A two-helix minibinder against Kelch-like protein 20

A tryptophan on one of the target's helices was the most distinctive residue of the site, its broad indole ring offering both a nonpolar face and a hydrogen-bond donor. The target was vertebrate Kelch-like protein 20, possibly only part of the full chain, and the binder was an 88-residue pair of helices joined by a loop. All structures and outcomes here came from computer prediction, and none was measured in a laboratory.

Target sequence: NTGKPNPTGMDVTSRCTLGDPNKLPEGVPQPARMPYISDKHPRQTLEVINLLRKHRELCDVVLVVGAKKIYAHRVILSACSPYFRAMFTGELAESRQTEVVIRDIDERAMELLIDFAYTSQITVEEGNVQTLLPAACLLQLAEIQEACCEFLKRQLDPSNCLGIRAFADTHSCRELLRIADKFTQHNFQEVSCTWCSNAPICWGAMWVHILLNNTCLGISC

Starting binder sequence: GKKARKELKKFLKEVDEVGRKQFKEFLRDFKEFLQENIFKSSSSGATFFSPEGKEKTREFEAKNLARQRREFLRAVRRLLRRFRRRLQ

Predicted structure:
């Protein structure tokens, strides 16, 4: 490969720009192009897919949750949930049927999570967060886990912070647990512990203060 | 003097340790209470934010704190007697 130059640009071995196989040689007009990316196509397509679900069209799986049967599409569930992806692309994917019993998930929580999979929308509220978070953890729906934790973070109050802490601990929600501990520290940090000097937090002194002063955890005032 | 100051610091550390042990006990007992009475309820029953759940939680907290206060004062009385003996 001697790279002998060709003034006309015809010597590919000496004048060729090899870094871009789609780049035309010098002197060749560039063809007209108009790249197009639709912002609305994904939403519109999912909306139609959700209508198919509501009408039980093209559904290939039925989730049995307690007394409820939820019809759905394996590809949609697998696309949004690593739990379903593992289930449907592994050994179970070769089963022709199609009813899948889901244990340890609340029926209404599952409905909300399936609705989210098809609509990108979910409302977290006091009435559903307690069942929704464990369900989202099982299905590995990280966005919903984060939404539930954000909701609980916003609900933090002296009357409930240890309860929210217990909930976070029970479901291994480490970020929420950290935040609940920080809230507890700030809520009670006004008591300086002179015998624990320079400690960033004196859990013993905090508890002693609560016990001796009848300070409520939001229970009685 | 300096012996009394040293023994006072030791006494205060012992009181803090009682408080720490009681706090850990409370957290464990509260978590168990919530798991059995609030979190275990699946599609029906009391939730943590429901009026029923809040009432049950308040009752547990009040009863547990009253018991722990009594135990704390008993423990401090023992520590005070030990502190006084060490000053002799």
């Amino acid at each position: 490969n001697t790279g002998k130059p060709n003034p006309t640009g015809m010597d590919v071995t000496s004048r060729c720009t090899l870094g871009d196989p789609n780049k035309l040689p010098e002197g060749v007009p560039q063809p007209a192009r108009m790249p197009y990316i639709s912002d609305k196509h994904p939403r519109q397509t999912l909306e139609v897919i959700n209508l198919l679900r509501k009408h039980r069209e093209l559904c290939d799986v039925v989730l049995v949750v307690g007394a409820k049967k939820i019809y759905a599409h394996r590809v949609i569930l697998s696309a949004c949930s690593p739990y379903f992806r593992a289930m449907f692309t592994g050994e179970l994917a070769e089963s022709r049927q199609t009813e899948v019993v889901i244990r340890d998930i609340d029926e209404r929580a599952m409905e909300l999570l399936i609705d989210f999979a098809y609509t990108s929308q979910i409302t977290v509220e006091e009435g559903n967060v307690q069942t929704l978070l464990p369900a989202a953890c099982l299905l590995q729906l990280a966005e919903i886990q984060e939404a539930c934790c954000e909701f609980l973070k916003r609900q933090l109050d002296p009357s409930n912070c240890l309860g929210i802490r217990a909930f976070a601990d029970t479901h291994s929600c480490r970020e929420l647990l950290r935040i609940a501990d920080k809230f507890t520290q700030h809520n009670f940090q006004e008591v300086s512990c002179t015998w624990c000097s320079n400690a960033p937090i004196c859990w013993g002194a905090m508890w002693v203060h609560i016990l001796l002063n009848n300070t409520c955890l939001g229970i009685s005032c | 003097g300096k012996k009394a100051r040293k023994e006072l610091k030791k006494f205060l550390k012992e009181v803090d340790e009682v408080g720490r042990k009681q706090f850990k006990e409370f957290l464990r007992d509260f978590k168990e209470f919530l798991q059995e009475n609030i979190f275990k309820s699946s599609s029906s029953g009391a939730t943590f934010f429901s009026p029923e759940g809040k009432e049950k939680t308040r009752e547990f907290e009040a009863k547990n704190l009253a018991r722990q206060r009594r135990e704390f004062l008993r423990a401090v009385r023992r520590l005070l007697r030990r502190f006084r003996r060490r000053l002799q």

Residues numbered above 100 belong to the target, and all others to the binder. At the start, that tryptophan, Trp207, was flanked by the binder's Phe23, Phe26, Leu65 and Gln68. Each design was made from the best design so far and compared with it.

The first design changed Ile38 to Ser, Ala62 to Trp and Arg69 to Asn, and was expected to hurt binding badly. It could not be placed reliably on the target. Ile38, in the first helix, had hydrogen-bonded through its backbone to Gln130, and Arg69, in the second, to the backbone of Leu211, while Ala62 had no lasting contact. The shorter asparagine may have fallen short of Leu211, but the three effects could not be separated.

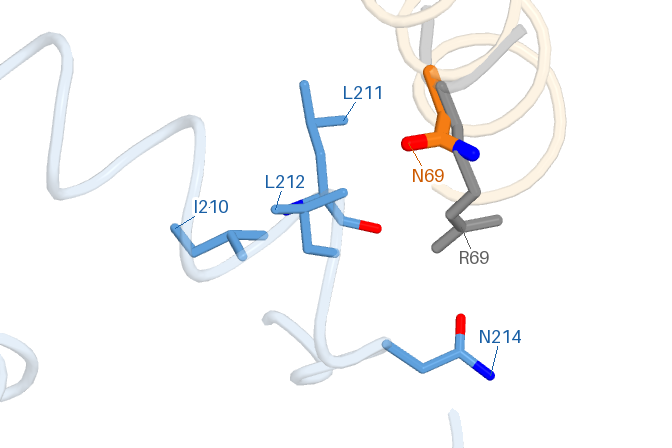
Arg69 to Asn, laid onto the earlier pose near Leu211 and Leu212, with the old side chain gray, the new one orange and target residues blue. Dashes in these pictures mark polar contacts in a single prediction; the text goes by what most predictions agree on, which may be fewer bonds.

Phe23 to Tyr, Phe39 to Leu and Phe49 to His were also expected to hurt greatly, and left the binder's position uncertain. Phe23 had rested against Trp203, Met206 and Trp207, Phe39 against Gln130, Ala166, Phe167 and Thr170, and the loop's Phe49 against Glu126, Val129, Leu152 and Gln155. Smaller or more polar side chains probably suited these partly greasy surfaces less well.

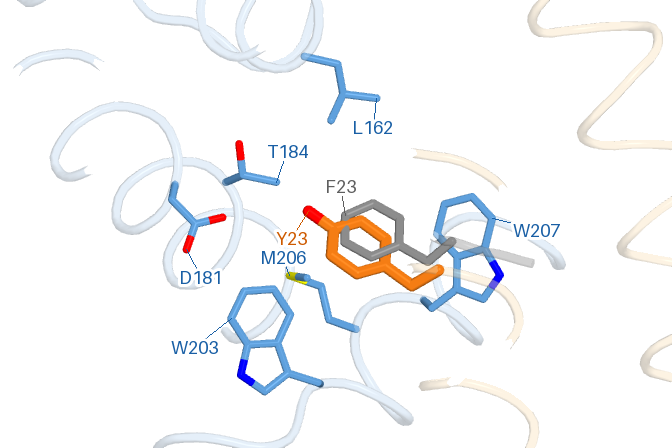
Phe23 to Tyr, with the target's Trp203, Met206 and Trp207.

Next came Leu12 to Ile and Lys31 to Gln, a pair expected to hurt. Position 12 lost its contact with Trp195. Gln31 hydrogen-bonded to Thr170 but, being neutral, could not replace the lysine's salt bridge to Asp169. Either loss may have mattered.

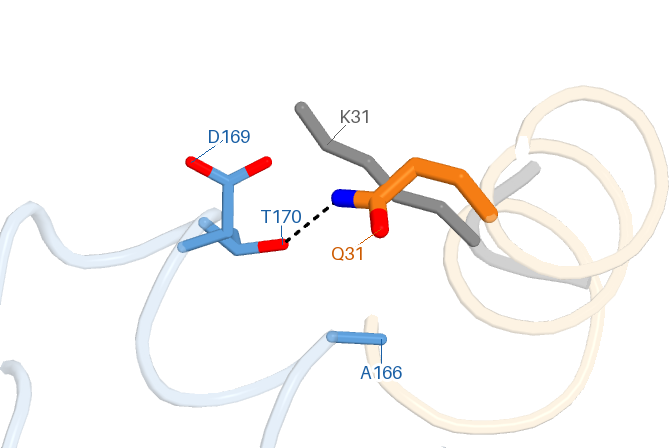
Lys31 to Gln, with the target's Ala166, Asp169 and Thr170.

Changing Phe23 to Leu, Phe26 to Tyr and Glu61 to Arg was likewise expected to hurt. The binder shifted: Leu23 kept Trp203 and Trp207 but lost Met206, and Tyr26 kept Trp207 but lost Leu162. Arg61 newly reached Ser220, which apparently did not offset the thinner nonpolar contact.

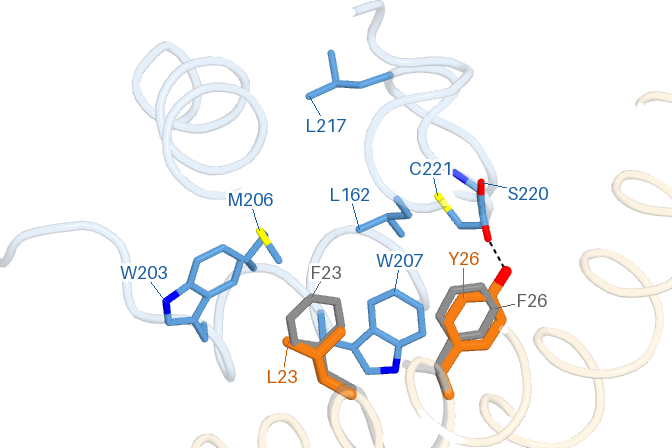
Phe23 to Leu and Phe26 to Tyr, with the target's Leu162, Trp203, Met206 and Trp207.

Phe23 to Trp, Ser42 to Asp and Phe48 to Leu were together expected to help, and this became the best design so far. The larger ring at position 23 lay against Leu162, Trp203 and Trp207, plausibly filling that hydrophobic space more fully. In the loop, Leu48 preserved a backbone hydrogen bond to Gln130 and contact with Gly163, exchanging Asn160 for Ile164. Asp42 had no lasting contact where serine had only grazed the target.

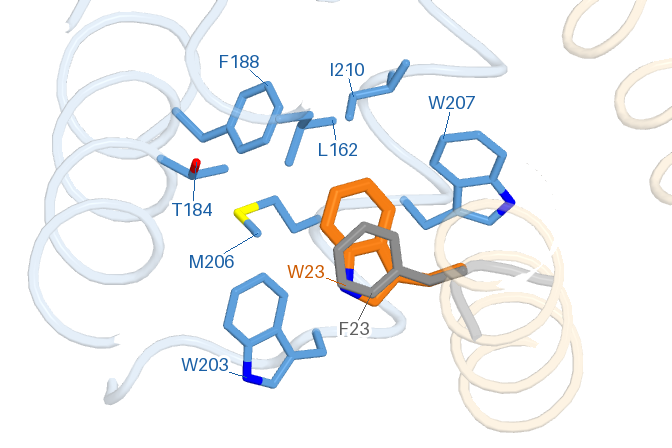
Phe23 to Trp, with the target's Leu162, Thr184, Phe188, Trp203 and Trp207.

With Leu48 to Tyr and Phe49 to Val, the design was expected to suffer heavily. No dependable placement emerged. A bulky, hydroxyl-bearing ring may have fitted poorly beside Gly163 and Ile164, or the small valine may have left bare the surface that Phe49 had covered.

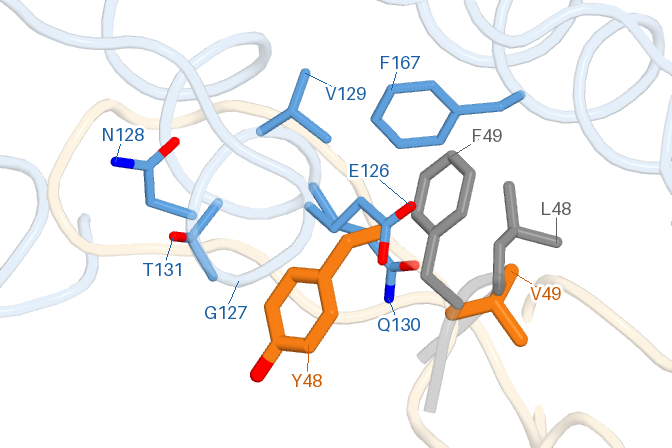
Leu48 to Tyr and Phe49 to Val, laid onto the earlier pose near Glu126, Val129, Gln130 and Phe167.

Returning Trp23 to Phe while changing Gln68 to Arg was expected to make little difference, and was not kept. Phe23 again met Trp203, Met206 and Trp207, and Arg68 stayed against Trp207 without the glutamine's hydrogen bond. Unless the two effects cancelled, neither the larger ring nor that bond was essential.

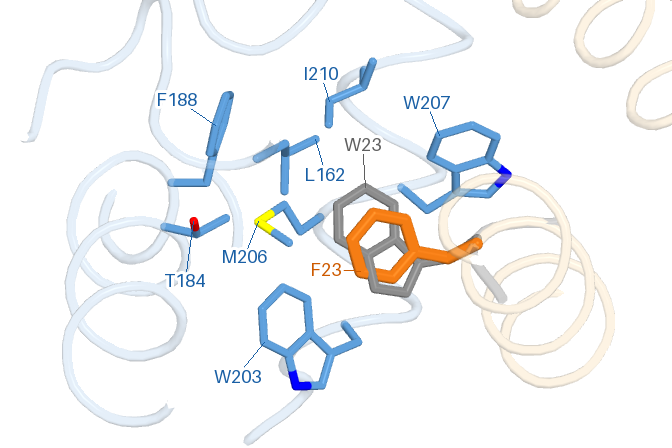
Trp23 to Phe, with the target's Leu162, Trp203, Met206 and Trp207.

Arg20 to Leu, Leu48 to Asn and Glu61 to Ile were expected to do serious harm, and the complex could not be modelled with confidence. Arg20 had lain against Gly204, and Glu61 had only brushed Leu217. A polar amide replacing leucine beside Ile164 was one plausible cause among several.

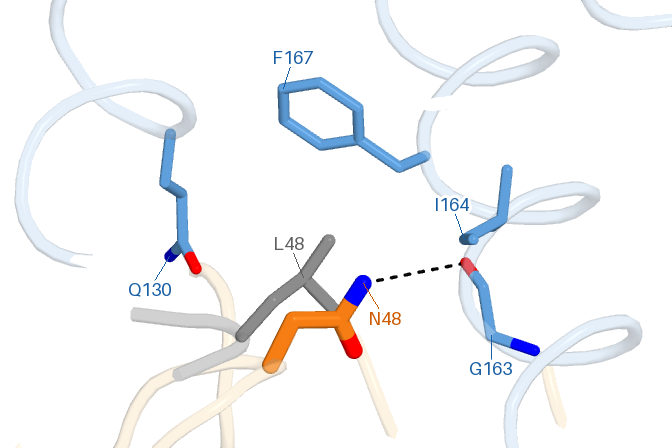
Leu48 to Asn, with the target's Gln130, Gly163, Ile164 and Phe167.

Two substitutions in the second helix, Thr57 to Gln and Leu73 to Lys, were expected to help, and both were carried forward. Neither old residue had held the target; Gln57 only grazed Ile219, and Lys73 remained free. Nearby, Arg58 gained contact with Ser220, and Glu61 hydrogen-bonded to the backbone of Leu217 and Ile219. The benefit may therefore have been indirect, through the seating of the helix.

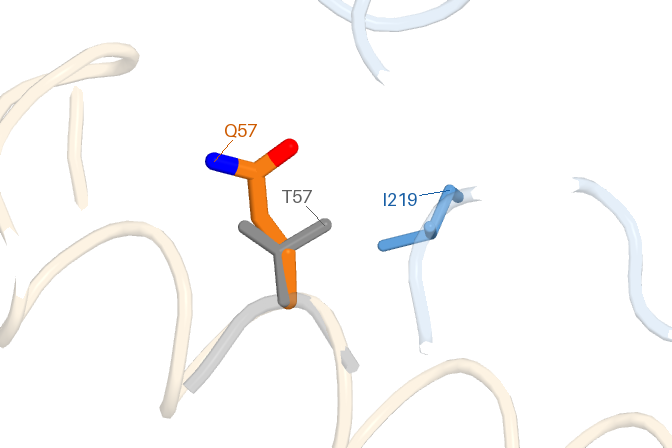
Thr57 to Gln, with the target's Ile219.

Glu61 to Ile, Asn64 to Glu and Phe72 to Val were expected to help further, giving a new best design so far. Ile61 gave up the glutamate's hydrogen bonds for nonpolar contact with Ile219. Val72 reached Val208, Leu211 and Leu212 just as phenylalanine had, and position 64 stayed clear of the target. Elsewhere, Asp16 gained hydrogen bonds to the backbone of Trp203 and Gly204, so the smaller side chain at 72 may have let the binder settle differently. Ile61 was evidently tolerable, which pointed to positions 20 and 48 in the earlier design that contained it.

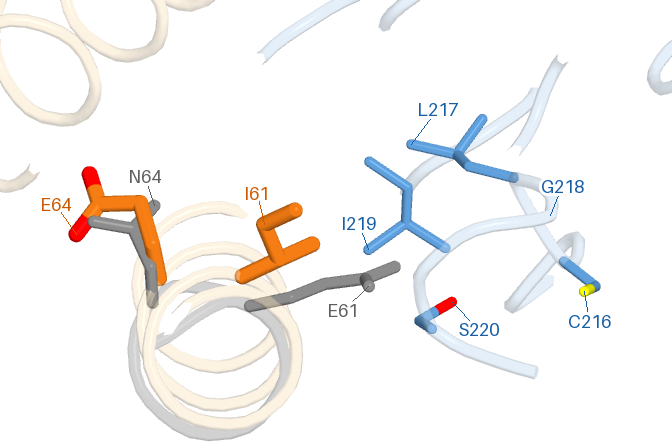
Glu61 to Ile and Asn64 to Glu, with the target's Leu217, Ile219 and Ser220.

A design with Phe30 to His, Phe49 to Met and Leu65 to Ala was expected to hurt severely. Its placement was unresolved. Phe30 had covered Leu162 and Gly163, and Leu65 had spanned Trp207, Leu211 and Leu217. Together with the loss of the Phe49 ring, this probably removed too much hydrophobic surface.

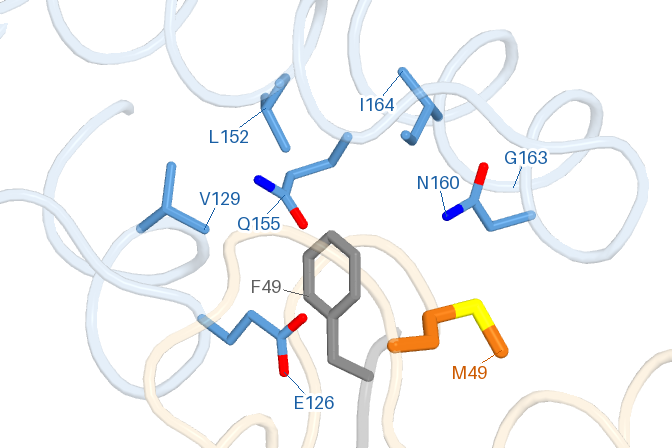
Phe49 to Met, laid onto the earlier pose near Glu126, Val129, Leu152 and Gln155.

Phe39 to Ile, Phe49 to Val and Ile61 to Val were expected to hurt sharply as well. Ile39 lost Ala166 and Thr170, and Val49 lost Val129 and Leu152, whereas Val61 still met Ile219. The branched side chains at 39 and 49 were nonpolar but seemingly too short to replace the rings.

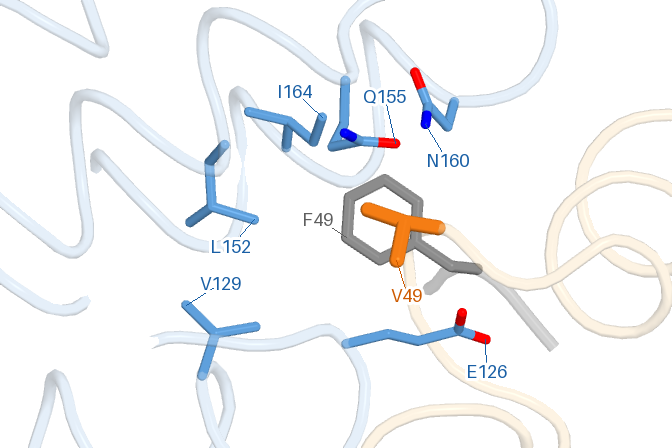
Phe49 to Val, with the target's Glu126, Val129, Leu152 and Gln155.

For Phe39 to Gln, Thr47 to Trp and Phe49 to Tyr, the expected harm was again large. Gln39 made no lasting contact, and Tyr49 retained only Glu126. Trp47 formed a backbone hydrogen bond to Gln130, which threonine had leaned against, while Ile38 lost its own. An aromatic ring at 49 was thus no guarantee, perhaps because the hydroxyl was unwelcome near Val129 and Leu152.

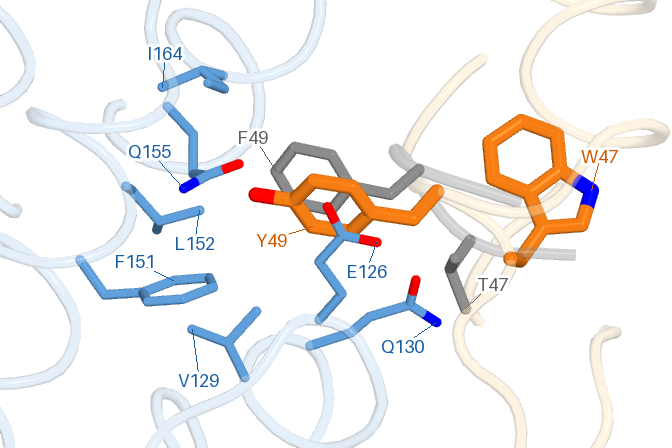
Thr47 to Trp and Phe49 to Tyr, with the target's Glu126, Val129, Gln130 and Leu152.

Arg20 to Gln combined with Phe39 to Tyr was expected to hurt. Gln20 only skimmed Gly204, where arginine had rested. Tyr39 stayed against Gln130 and Phe167 and hydrogen-bonded to the latter's backbone, but lost Ala166 and Thr170. Accommodating the hydroxyl may have pulled the ring from its seat.

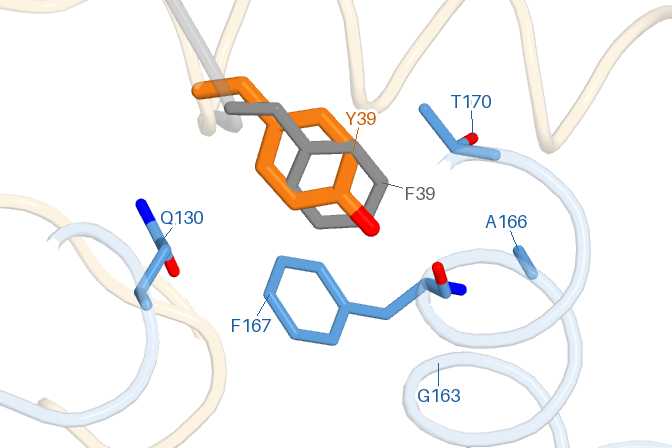
Phe39 to Tyr, with the target's Gln130, Ala166, Phe167 and Thr170.

Binding was also expected to suffer from Gln35 to Lys, Ala46 to Pro and Gln57 to Thr. Lys35 lost the glutamine's hydrogen bond to Thr170 and scarcely reached it. Pro46 grazed Gln130 as alanine had, and position 57 lost a faint contact with Gly163. The missing bond to Thr170 was a plausible cause, though Ser43 gained bonds to Asp106.

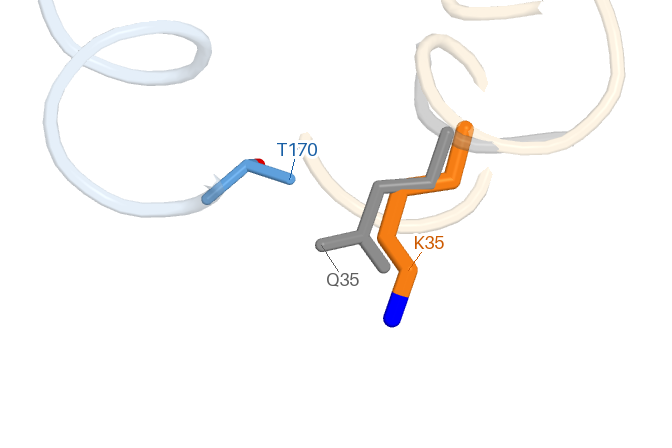
Gln35 to Lys, with the target's Thr170.

Ala62 to Glu and Ala66 to Arg were expected neither to help nor to hurt, and were left behind. Neither alanine had engaged the target. Glu62 reached Ser220 while Arg66 stayed free, suggesting that these peripheral positions tolerated charge without profiting from it.

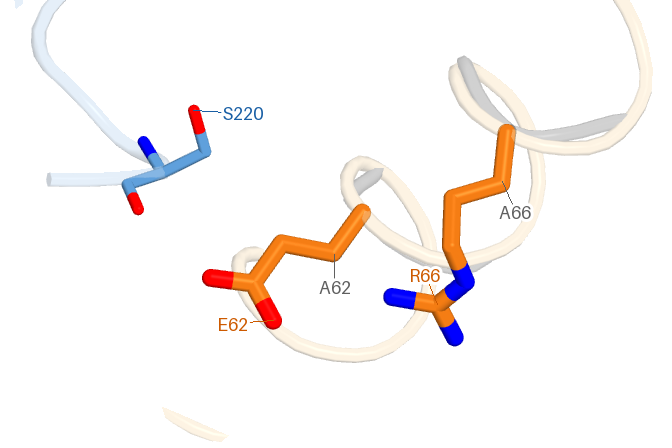
Ala62 to Glu and Ala66 to Arg, with the target's Ser220.

Phe39 to Tyr, joined this time by Gln57 to Asn and Arg58 to Ile, was expected to hurt a great deal. Tyr39 again lost Ala166 and Thr170, now hydrogen-bonding to the backbone of Gly163. Asn57 made no lasting contact, and position 58 moved from Ile219 to Ser220. The repeated displacement at 39 suggested a poor fit for tyrosine, though its share of the harm was unknown.

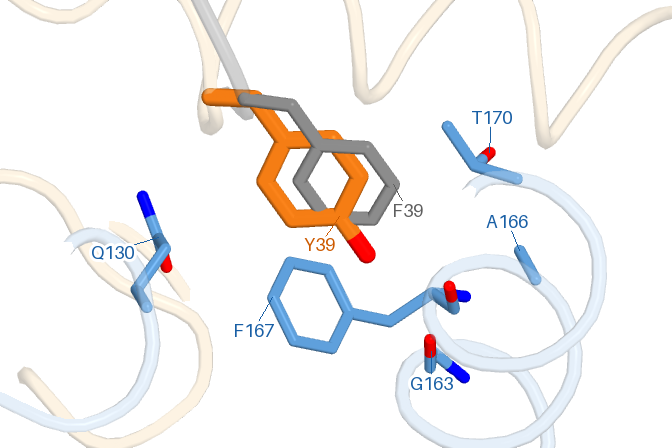
Phe39 to Tyr, with the target's Gly163, Ala166, Phe167 and Thr170.

Gln22 to Ser, Phe26 to Asp and Gln35 to Phe were expected to hurt markedly. Ser22 hydrogen-bonded to Trp207, which glutamine had only brushed, but Asp26 lost Leu162 and hardly met Trp207. Phe35 could not hydrogen-bond to Thr170. Replacing a ring with a charge beside nonpolar residues was probably costly.

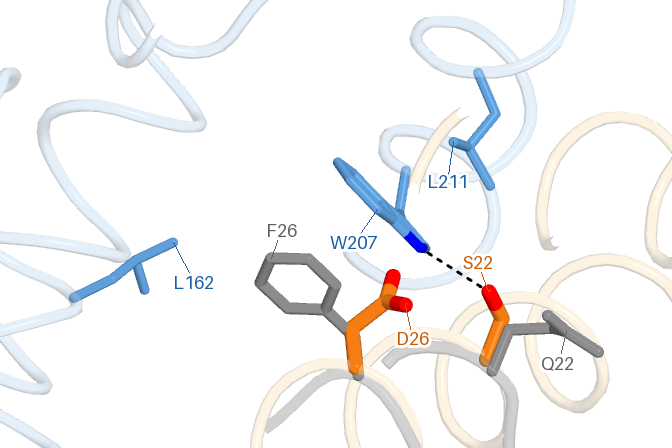
Gln22 to Ser and Phe26 to Asp, with the target's Leu162, Trp207 and Leu211.

The best design overall carried Trp23, Asp42, Leu48, Gln57, Ile61, Glu64, Val72 and Lys73. Its interface was modelled with confidence, and it was predicted to bind far better than the starting design.

Final binder sequence: GKKARKELKKFLKEVDEVGRKQWKEFLRDFKEFLQENIFKSDSSGATLFSPEGKEKQREFIAKELARQRREVKRAVRRLLRRFRRRLQ

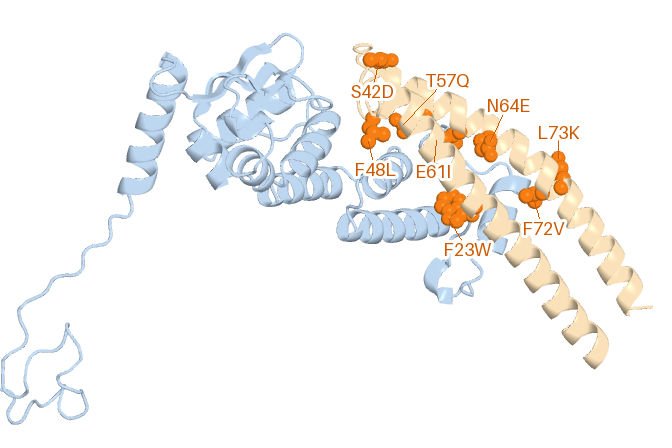
The final complex, with the target pale blue, the binder pale orange and the side chains that differ from the start as orange spheres.

Since substitutions always came in groups, the preferences of single positions remained inferences. The predictions favored a hydrophobic surround for the target's Trp207 and Leu162, made from Trp or Phe at binder position 23, Phe at 26 and 30, and Leu at 65. They favored Phe39 against Ala166 and Phe167, and Phe49 against Val129 and Leu152; every design that replaced either ring fared worse, even with tyrosine. Nonpolar side chains of moderate size served at 48 beside Gly163, at 61 beside Ile219, and at 72 beside Val208, Leu211 and Leu212.

Around this core, the predictions favored keeping Asp16 bonded to the backbone from Trp203 to Ala205, Lys31 paired with Asp169, Gln35 bonded to Thr170, and the backbone of 38 and 48 bonded to Gln130. They disfavored shrinking the central rings, placing polar or charged groups on the nonpolar patches, and giving up a well-seated phenylalanine for a new hydrogen bond.